# Nanobody substitutions against a Nonlabens STAS/SEC14 domain protein

The target was a STAS/SEC14 domain-containing protein from Nonlabens.

Target sequence: MIKLIAVENPEILAFKVIQELEKDDVDWLIERIAKREKRQDESVLLYVEFEDFGELTITRIWDHFKMLLNHIMELLATVKKIAVVTSNISLREKLSMEFKIVPKIAFNSFDLHEKDVAADWLVKEK

Starting nanobody, numbered sequentially along the chain: QVQLVESGGGLVQAGGSLRLSCAASGRTSSIDIMAWFRQAPGKEREFVAAVNRDGDTLYADSVKGRFTISRDNAKNTVFLQMNSLKPEDTAVYYCAAFVWSYRGKRRRATNYWGQGTQVTVSS

Here is the predicted structure of the unmutated complex.
Amino acid sequence: MIKLIAVENPEILAFKVIQELEKDDVDWLIERIAKREKRQDESVLLYVEFEDFGELTITRIWDHFKMLLNHIMELLATVKKIAVVTSNISLREKLSMEFKIVPKIAFNSFDLHEKDVAADWLVKEK
Amino acid sequence: QVQLVESGGGLVQAGGSLRLSCAASGRTSSIDIMAWFRQAPGKEREFVAAVNRDGDTLYADSVKGRFTISRDNAKNTVFLQMNSLKPEDTAVYYCAAFVWSYRGKRRRATNYWGQGTQVTVSS
């Protein structure tokens, strides 16, 4: 399950992943990003927070990550920066490796105690 | 305009190898990412592998370790070396090129697709 969350800065499109992602969650996420980009006529600053959960749930999130690859062109066209907030070090490392192919999307990851740092990083021009 | 032409598909026995090629022509200087996708009958088109201008690569988990993507930037050609082929690799393989363009501050991706080449892996 994935839901929109509010963060202080209105420039940020923020989501929270609860338990696990399903195919419909991924499709919904991609649609929401595209709608936001079109509405604001500007590339999206994306904040994604993962609820703290076990490794089996992380592995299942990765099974659905393959569907994001089918949407790589939409992500390349609509997203400027992505901040991922999670306590899971393995997830942070895996995401960092996958984003190497798309250097035009700025990617960074943060611990659950660093939510404000993540939001500040997203709105930096550099 | 970019045109893509795939070659190298065919029939091969399980465990065998094939090498796919895709040559890009036209306005090729703007191509940033070249990729392979595949589509089996009754299934959605799925990502296989991609390579950017700098040689960074990305693979679907199902082909990692068996397939190798490579790119000749001077000739705007992408290759897919497919080893240890399995019957589930049977599909039409499509070459794709991803081009960025800008409208003001907005980045837009335009994609181009080849016609596809059939790969059939028999047991």

All structures and effects on binding described here came from computation, and none was measured in an experiment.

## CDR2 and its partners in the other loops

The first mutant, N52V+R106H, was computed to be unfavorable, so the starting design remained the incumbent. Binder N52, in CDR2, had packed against target I101 and hydrogen-bonded to its backbone, while R106, in CDR3, had formed salt bridges with target E37 and D41. Valine has no side-chain donor, and histidine is shorter than arginine and mostly neutral. The mutant could not be placed reliably on the target, and either loss might have been responsible.

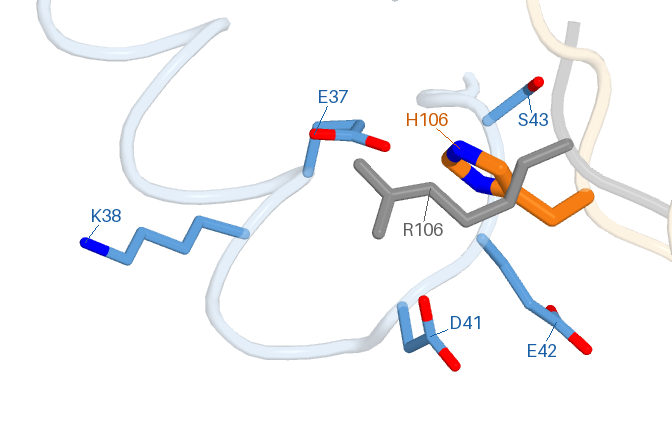
R106H near target E37, D41 and E42, with the old side chain gray, the new one orange and target residues blue. The close-ups each come from a single predicted structure, whose polar contacts are dashed; the text follows the consensus of the predictions, so the two can differ.

With L58Q+A109W, the modelled interaction got weaker. Binder L58 (CDR2) had rested on target L69 and I101, and A109 (CDR3) on target A77. No dependable pose emerged, but a polar amide plausibly suited that greasy patch poorly, and tryptophan may not have fitted where alanine had.

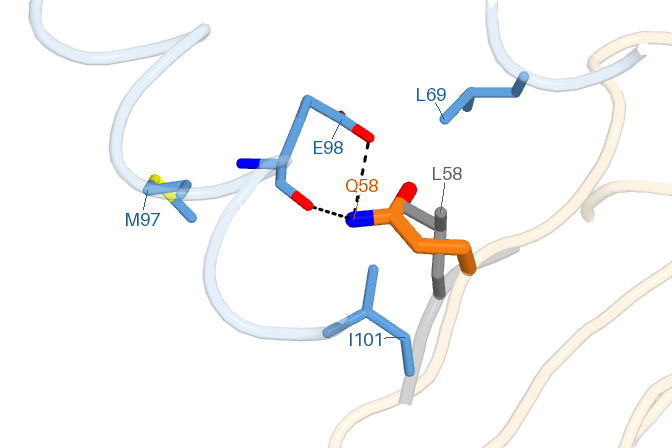
L58Q beside target L69, M97, E98 and I101.

D32S+L58Y was computed to be strongly unfavorable. Binder D32, in CDR1, had only grazed target K104, though serine removed any attraction to that lysine. Tyrosine put a broad ring and a hydroxyl where leucine had fitted against target L69 and I101. The binding geometry became uncertain, leaving the blame unassigned.

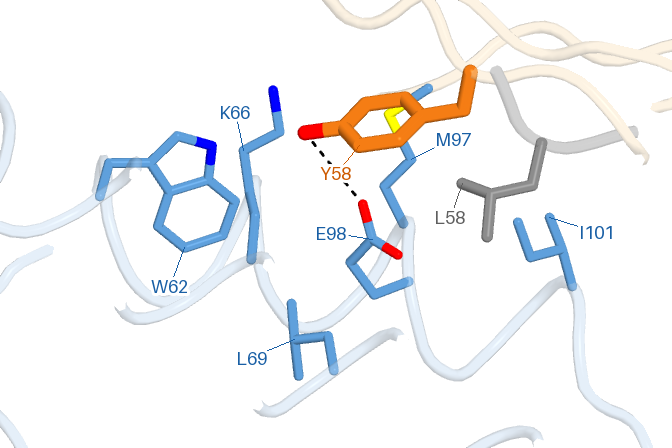
L58Y with target K66, L69, E98 and I101.

The modelled interaction became much weaker with A50E+R106P, which also lacked a convincing pose. Binder A50 (CDR2) had lain just within reach of target I101, so glutamate probably brought a charge into nonpolar surroundings. Proline at 106 gave up the salt bridges to target E37 and D41 and restricted the CDR3 backbone.

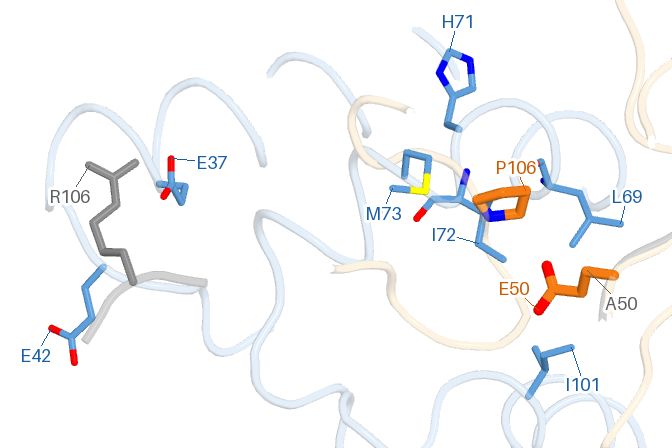
R106P and A50E laid onto the earlier design's pose, near target E37, E42, I72 and I101.

N52Y+D56F, both in CDR2, came out unfavorable in the calculation. Binder D56 had made only glancing contact with target K100 and I101, whereas N52 had supplied the hydrogen bond to the I101 backbone. The model settled on no clear arrangement. As with valine, losing the small amide at 52 was a plausible cause.

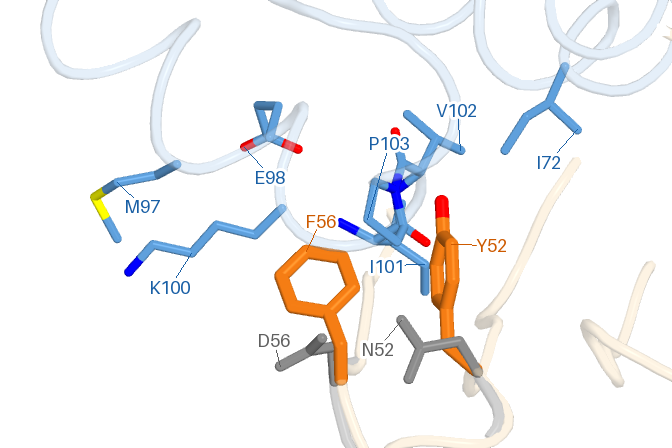
N52Y and D56F laid onto the earlier design's pose, beside target K100, I101 and P103.

For L58D+F98G, the computed effect was heavily unfavorable, again without a trustworthy pose. Aspartate put a charge where binder L58 had covered target L69 and I101. Glycine removed the CDR3 ring that had leaned on target M73 and may have loosened the loop.

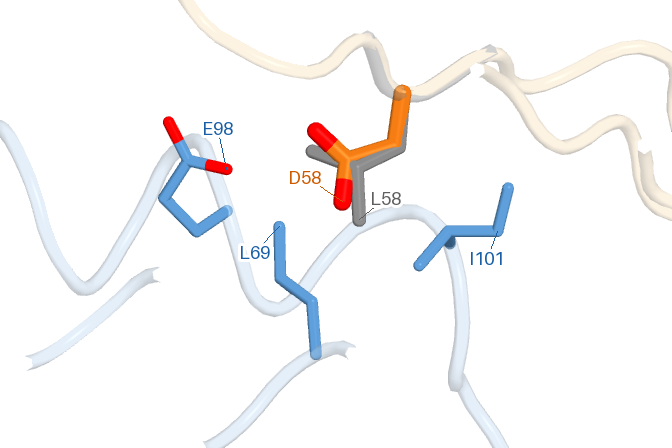
L58D laid onto the earlier design's pose, with target L69, E98 and I101.

## The CDR3 arginines and position 58

R107V+R108H left the modelled interaction essentially unchanged, and the incumbent stayed. Binder R107 had hydrogen-bonded to the backbone of target L76, V79 and K104. Valine instead packed on target A77 and used its own backbone to bond with target S43, while position 108 had no lasting contact in either form.

Elsewhere, binder A50 settled on target I101 and binder N52 bonded to the backbone of target K100, but binder K64 approached the like charge of target K94. Gains and losses apparently cancelled.

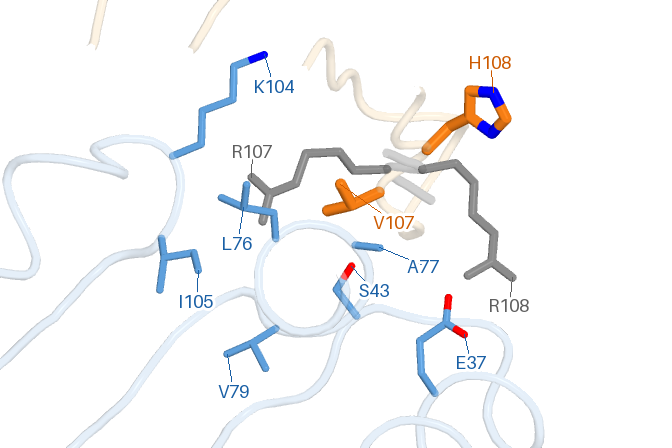
R107V and R108H with target S43, L76, A77, V79 and K104.

L58D+R108A made the modelled interaction far weaker, and no reliable pose was found. Because binder R108 had held no stable contact, suspicion fell mainly on the aspartate facing target L69 and I101. Every replacement of L58 had now accompanied a loss, although none was tested alone.

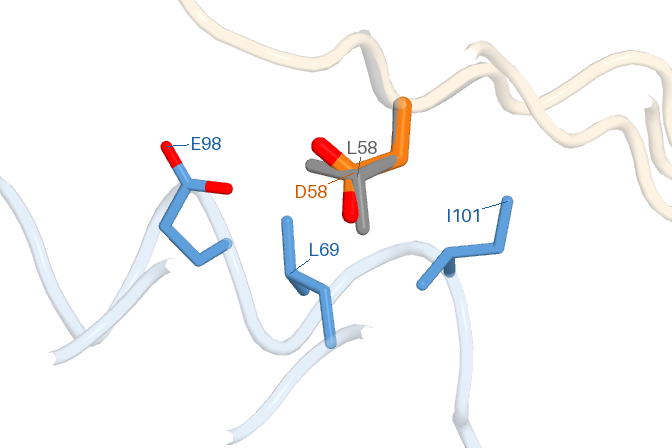
L58D laid onto the earlier design's pose, next to target L69, E98 and I101.

## CDR1 and CDR3 around target L76 and K104

With I33L+W100E, the modelled interaction got much stronger, and this mutant became the incumbent. In CDR3, binder W100 had packed against target L76 and K104. Glutamate kept the K104 contact and added a salt bridge, complementing the lysine's charge as tryptophan could not. In CDR1, the differently branched leucine at 33 reached target I101, where isoleucine had packed on L76.

Binder D32 and F37 also gained packing on target K104 and N70, respectively, and binder R107 bonded to target S43. Binder F98 left target M73, and R106 lost its salt bridge to target E37 and its packing on E42. The new charge pair was an attractive explanation, but the substitutions were not separated.

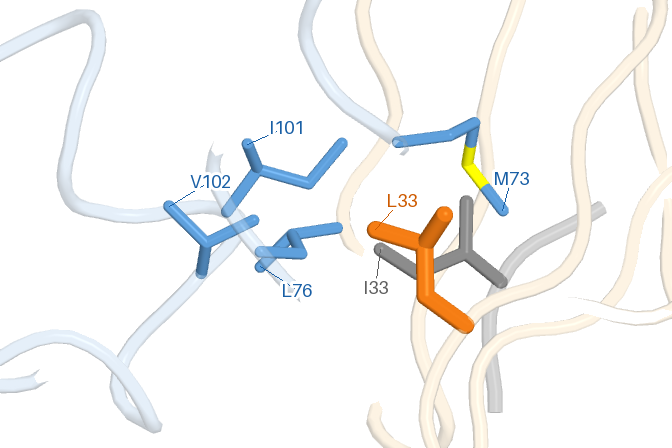
I33L among target M73, L76, I101 and V102.

## Position 56 and the two ends of CDR3

D56Y+A109V was computed to be unfavorable. Tyrosine turned the marginal contact of binder D56 with target K100 and I101 into real packing, and valine at 109 sat on target A77 just as alanine had. These contacts did not explain the loss.

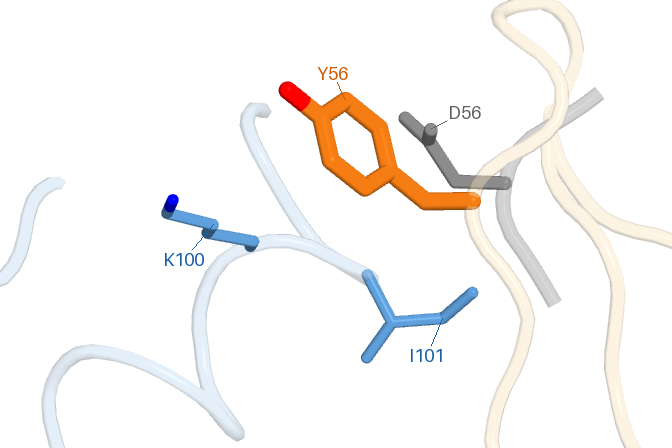
D56Y against target K100 and I101.

The calculation made R107Y+N111L markedly unfavorable. Binder R107 had been hydrogen-bonding to target S43 and the backbone of L76 and V79, and binder N111 to the backbone of target M73. The mutant had no well-defined pose. Since valine had been tolerated at 107, the tyrosine's bulk or the leucine at 111 seemed likelier causes than the missing arginine.

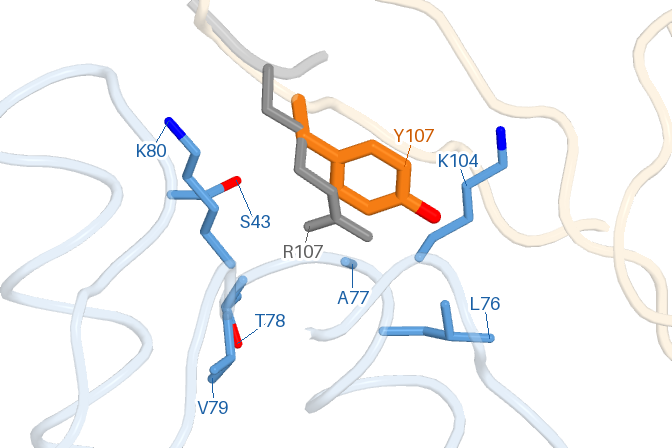
R107Y near target S43, L76, V79 and K104.

D56Y+F98A strengthened the modelled interaction and took over as the incumbent. Y56 again packed on target K100 and I101, a sensible match for a ring given the lysine's hydrocarbon stem. Binder F98 had by then been resting on target L76 and K104, whereas alanine only brushed M73 and L76. Binder L33 gained target I72, although the packing of binder D32 on target K104 and the bond from binder R107 to target S43 were lost.

Removing the ring at 98 may have let L33 seat more closely. As D56Y had appeared in both a loss and a gain, its partner evidently mattered.

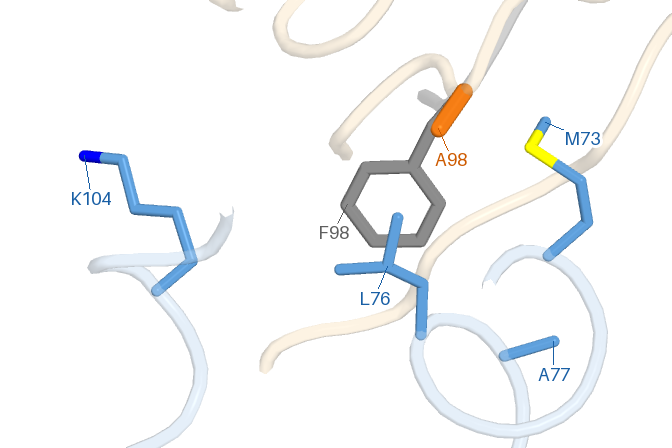
F98A with target M73, L76, A77 and K104.

T110V+N111P was computed to be favorable and became the next incumbent. Neither threonine nor valine at binder position 110 engaged the target consistently. Proline at 111 gave up the asparagine's hydrogen bond to the backbone of target M73 but still packed on that residue. The contacts alone did not account for the gain, though proline may have stiffened the end of CDR3 in a useful shape.

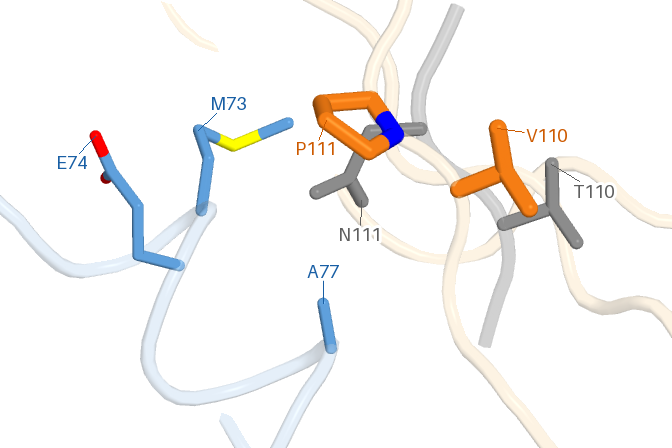
N111P and T110V beside target M73, E74 and A77.

A98F+E100W, which restored the starting aromatics, made the modelled interaction much weaker. Binder F98 packed on target M73 and binder W100 on target L76 and K104, but the K104 salt bridge disappeared. Binder L33 also lost target I72 and L76, and binder F37 lost target N70. A new bond from binder R107 to the backbone of target V79 did not compensate. The large rings seemed to make their own contacts at their neighbors' expense.

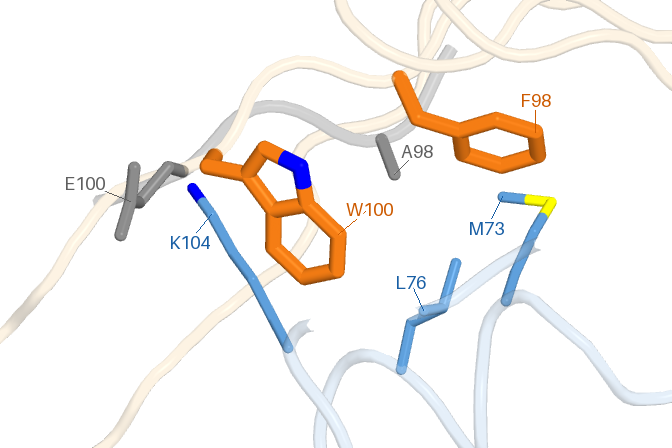
E100W and A98F with target M73, L76 and K104.

## The target K100–K104 stretch

The computed effect of Y56F+R107D was roughly neutral, so the incumbent was kept. Phenylalanine at binder position 56 held on to target K100 but no longer packed on I101. Binder R107 had packed on target K104 and bonded to its backbone, while aspartate merely skimmed target S43. A new hydrogen bond between the backbones of binder A109 and target L76 may have offset those losses. Once again, arginine at 107 looked dispensable.

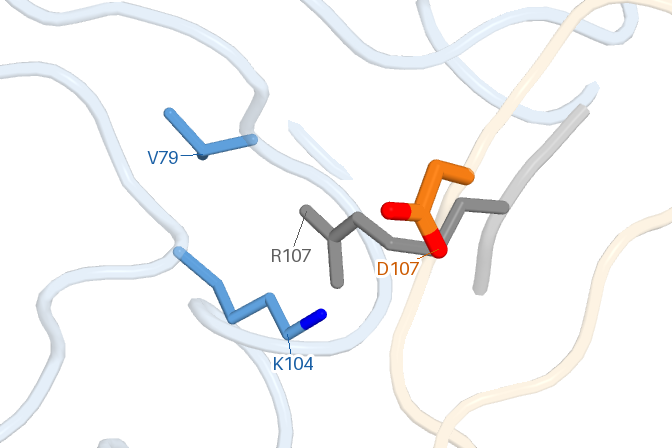
R107D near target V79 and K104.

N52F+A98I was unfavorable in the model. Phenylalanine traded binder N52's hydrogen bonds to the backbone of target K100 and I101 for packing on target L76, V102 and P103. Isoleucine at 98 packed on target M73 and L76. Binder D32, Y56 and R107 picked up contacts too, but L33 lost target I72 and I101, and A50 lost I101. The extra bulk probably displaced a closer fit, and all replacements tried at 52 had removed its amide.

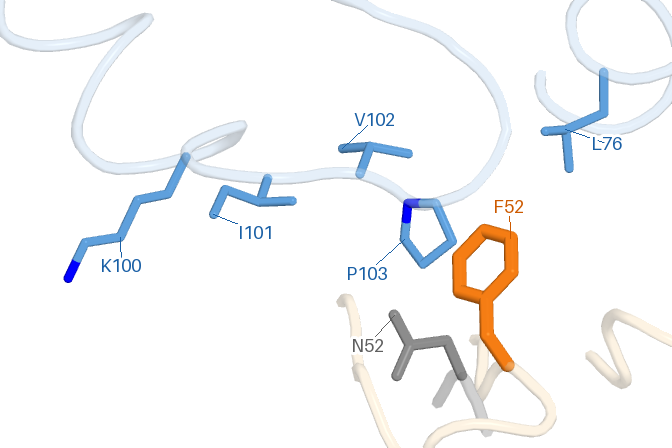
N52F among target L76, K100, I101, V102 and P103.

## The complete interface

The best design carried I33L+D56Y+F98A+W100E+T110V+N111P. Its modelled interaction was much stronger than that of the start, with a confidently predicted interface.

Final sequence: QVQLVESGGGLVQAGGSLRLSCAASGRTSSIDLMAWFRQAPGKEREFVAAVNRDGYTLYADSVKGRFTISRDNAKNTVFLQMNSLKPEDTAVYYCAAAVESYRGKRRRAVPYWGQGTQVTVSS

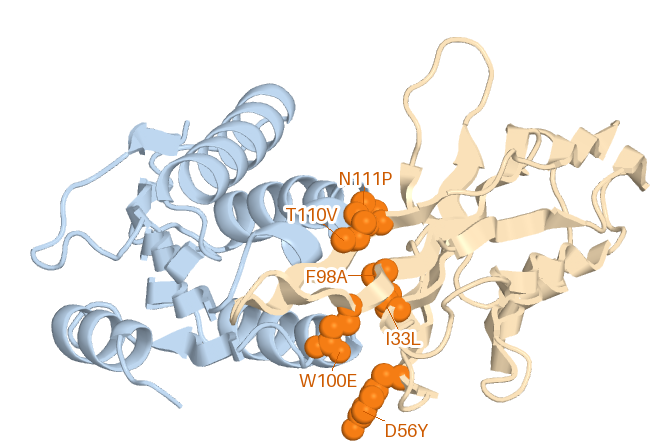
The final complex, with the target pale blue, the binder pale orange and side chains that differ from the start as orange spheres.

The predictions favored close, moderately sized nonpolar cover for target L69, I72, M73, L76 and I101. Binder L33, A50, L58, A96, A109 and P111 supplied it, along with framework F37, F47 and W113. Along target K100 and I101, they favored a small hydrogen-bonding amide at binder position 52 and accepted an aromatic ring at 56.

Around that patch, the predictions favored complementary charges, notably glutamate at binder position 100 for target K104. In the final model, binder R108 paired with target E37 and D41, while binder R106 packed on target E42. Framework E44 and D61 paired with target K23 and K66, though these framework positions were never varied.

The changes to avoid, on these predictions, were replacing binder L58, N52 or R106, putting a charge at 50, enlarging 109, and crowding 98 and 100 with bulky side chains. Position 107 was more forgiving, tolerating valine or aspartate. Because every mutant paired substitutions, each single-position preference remained an inference.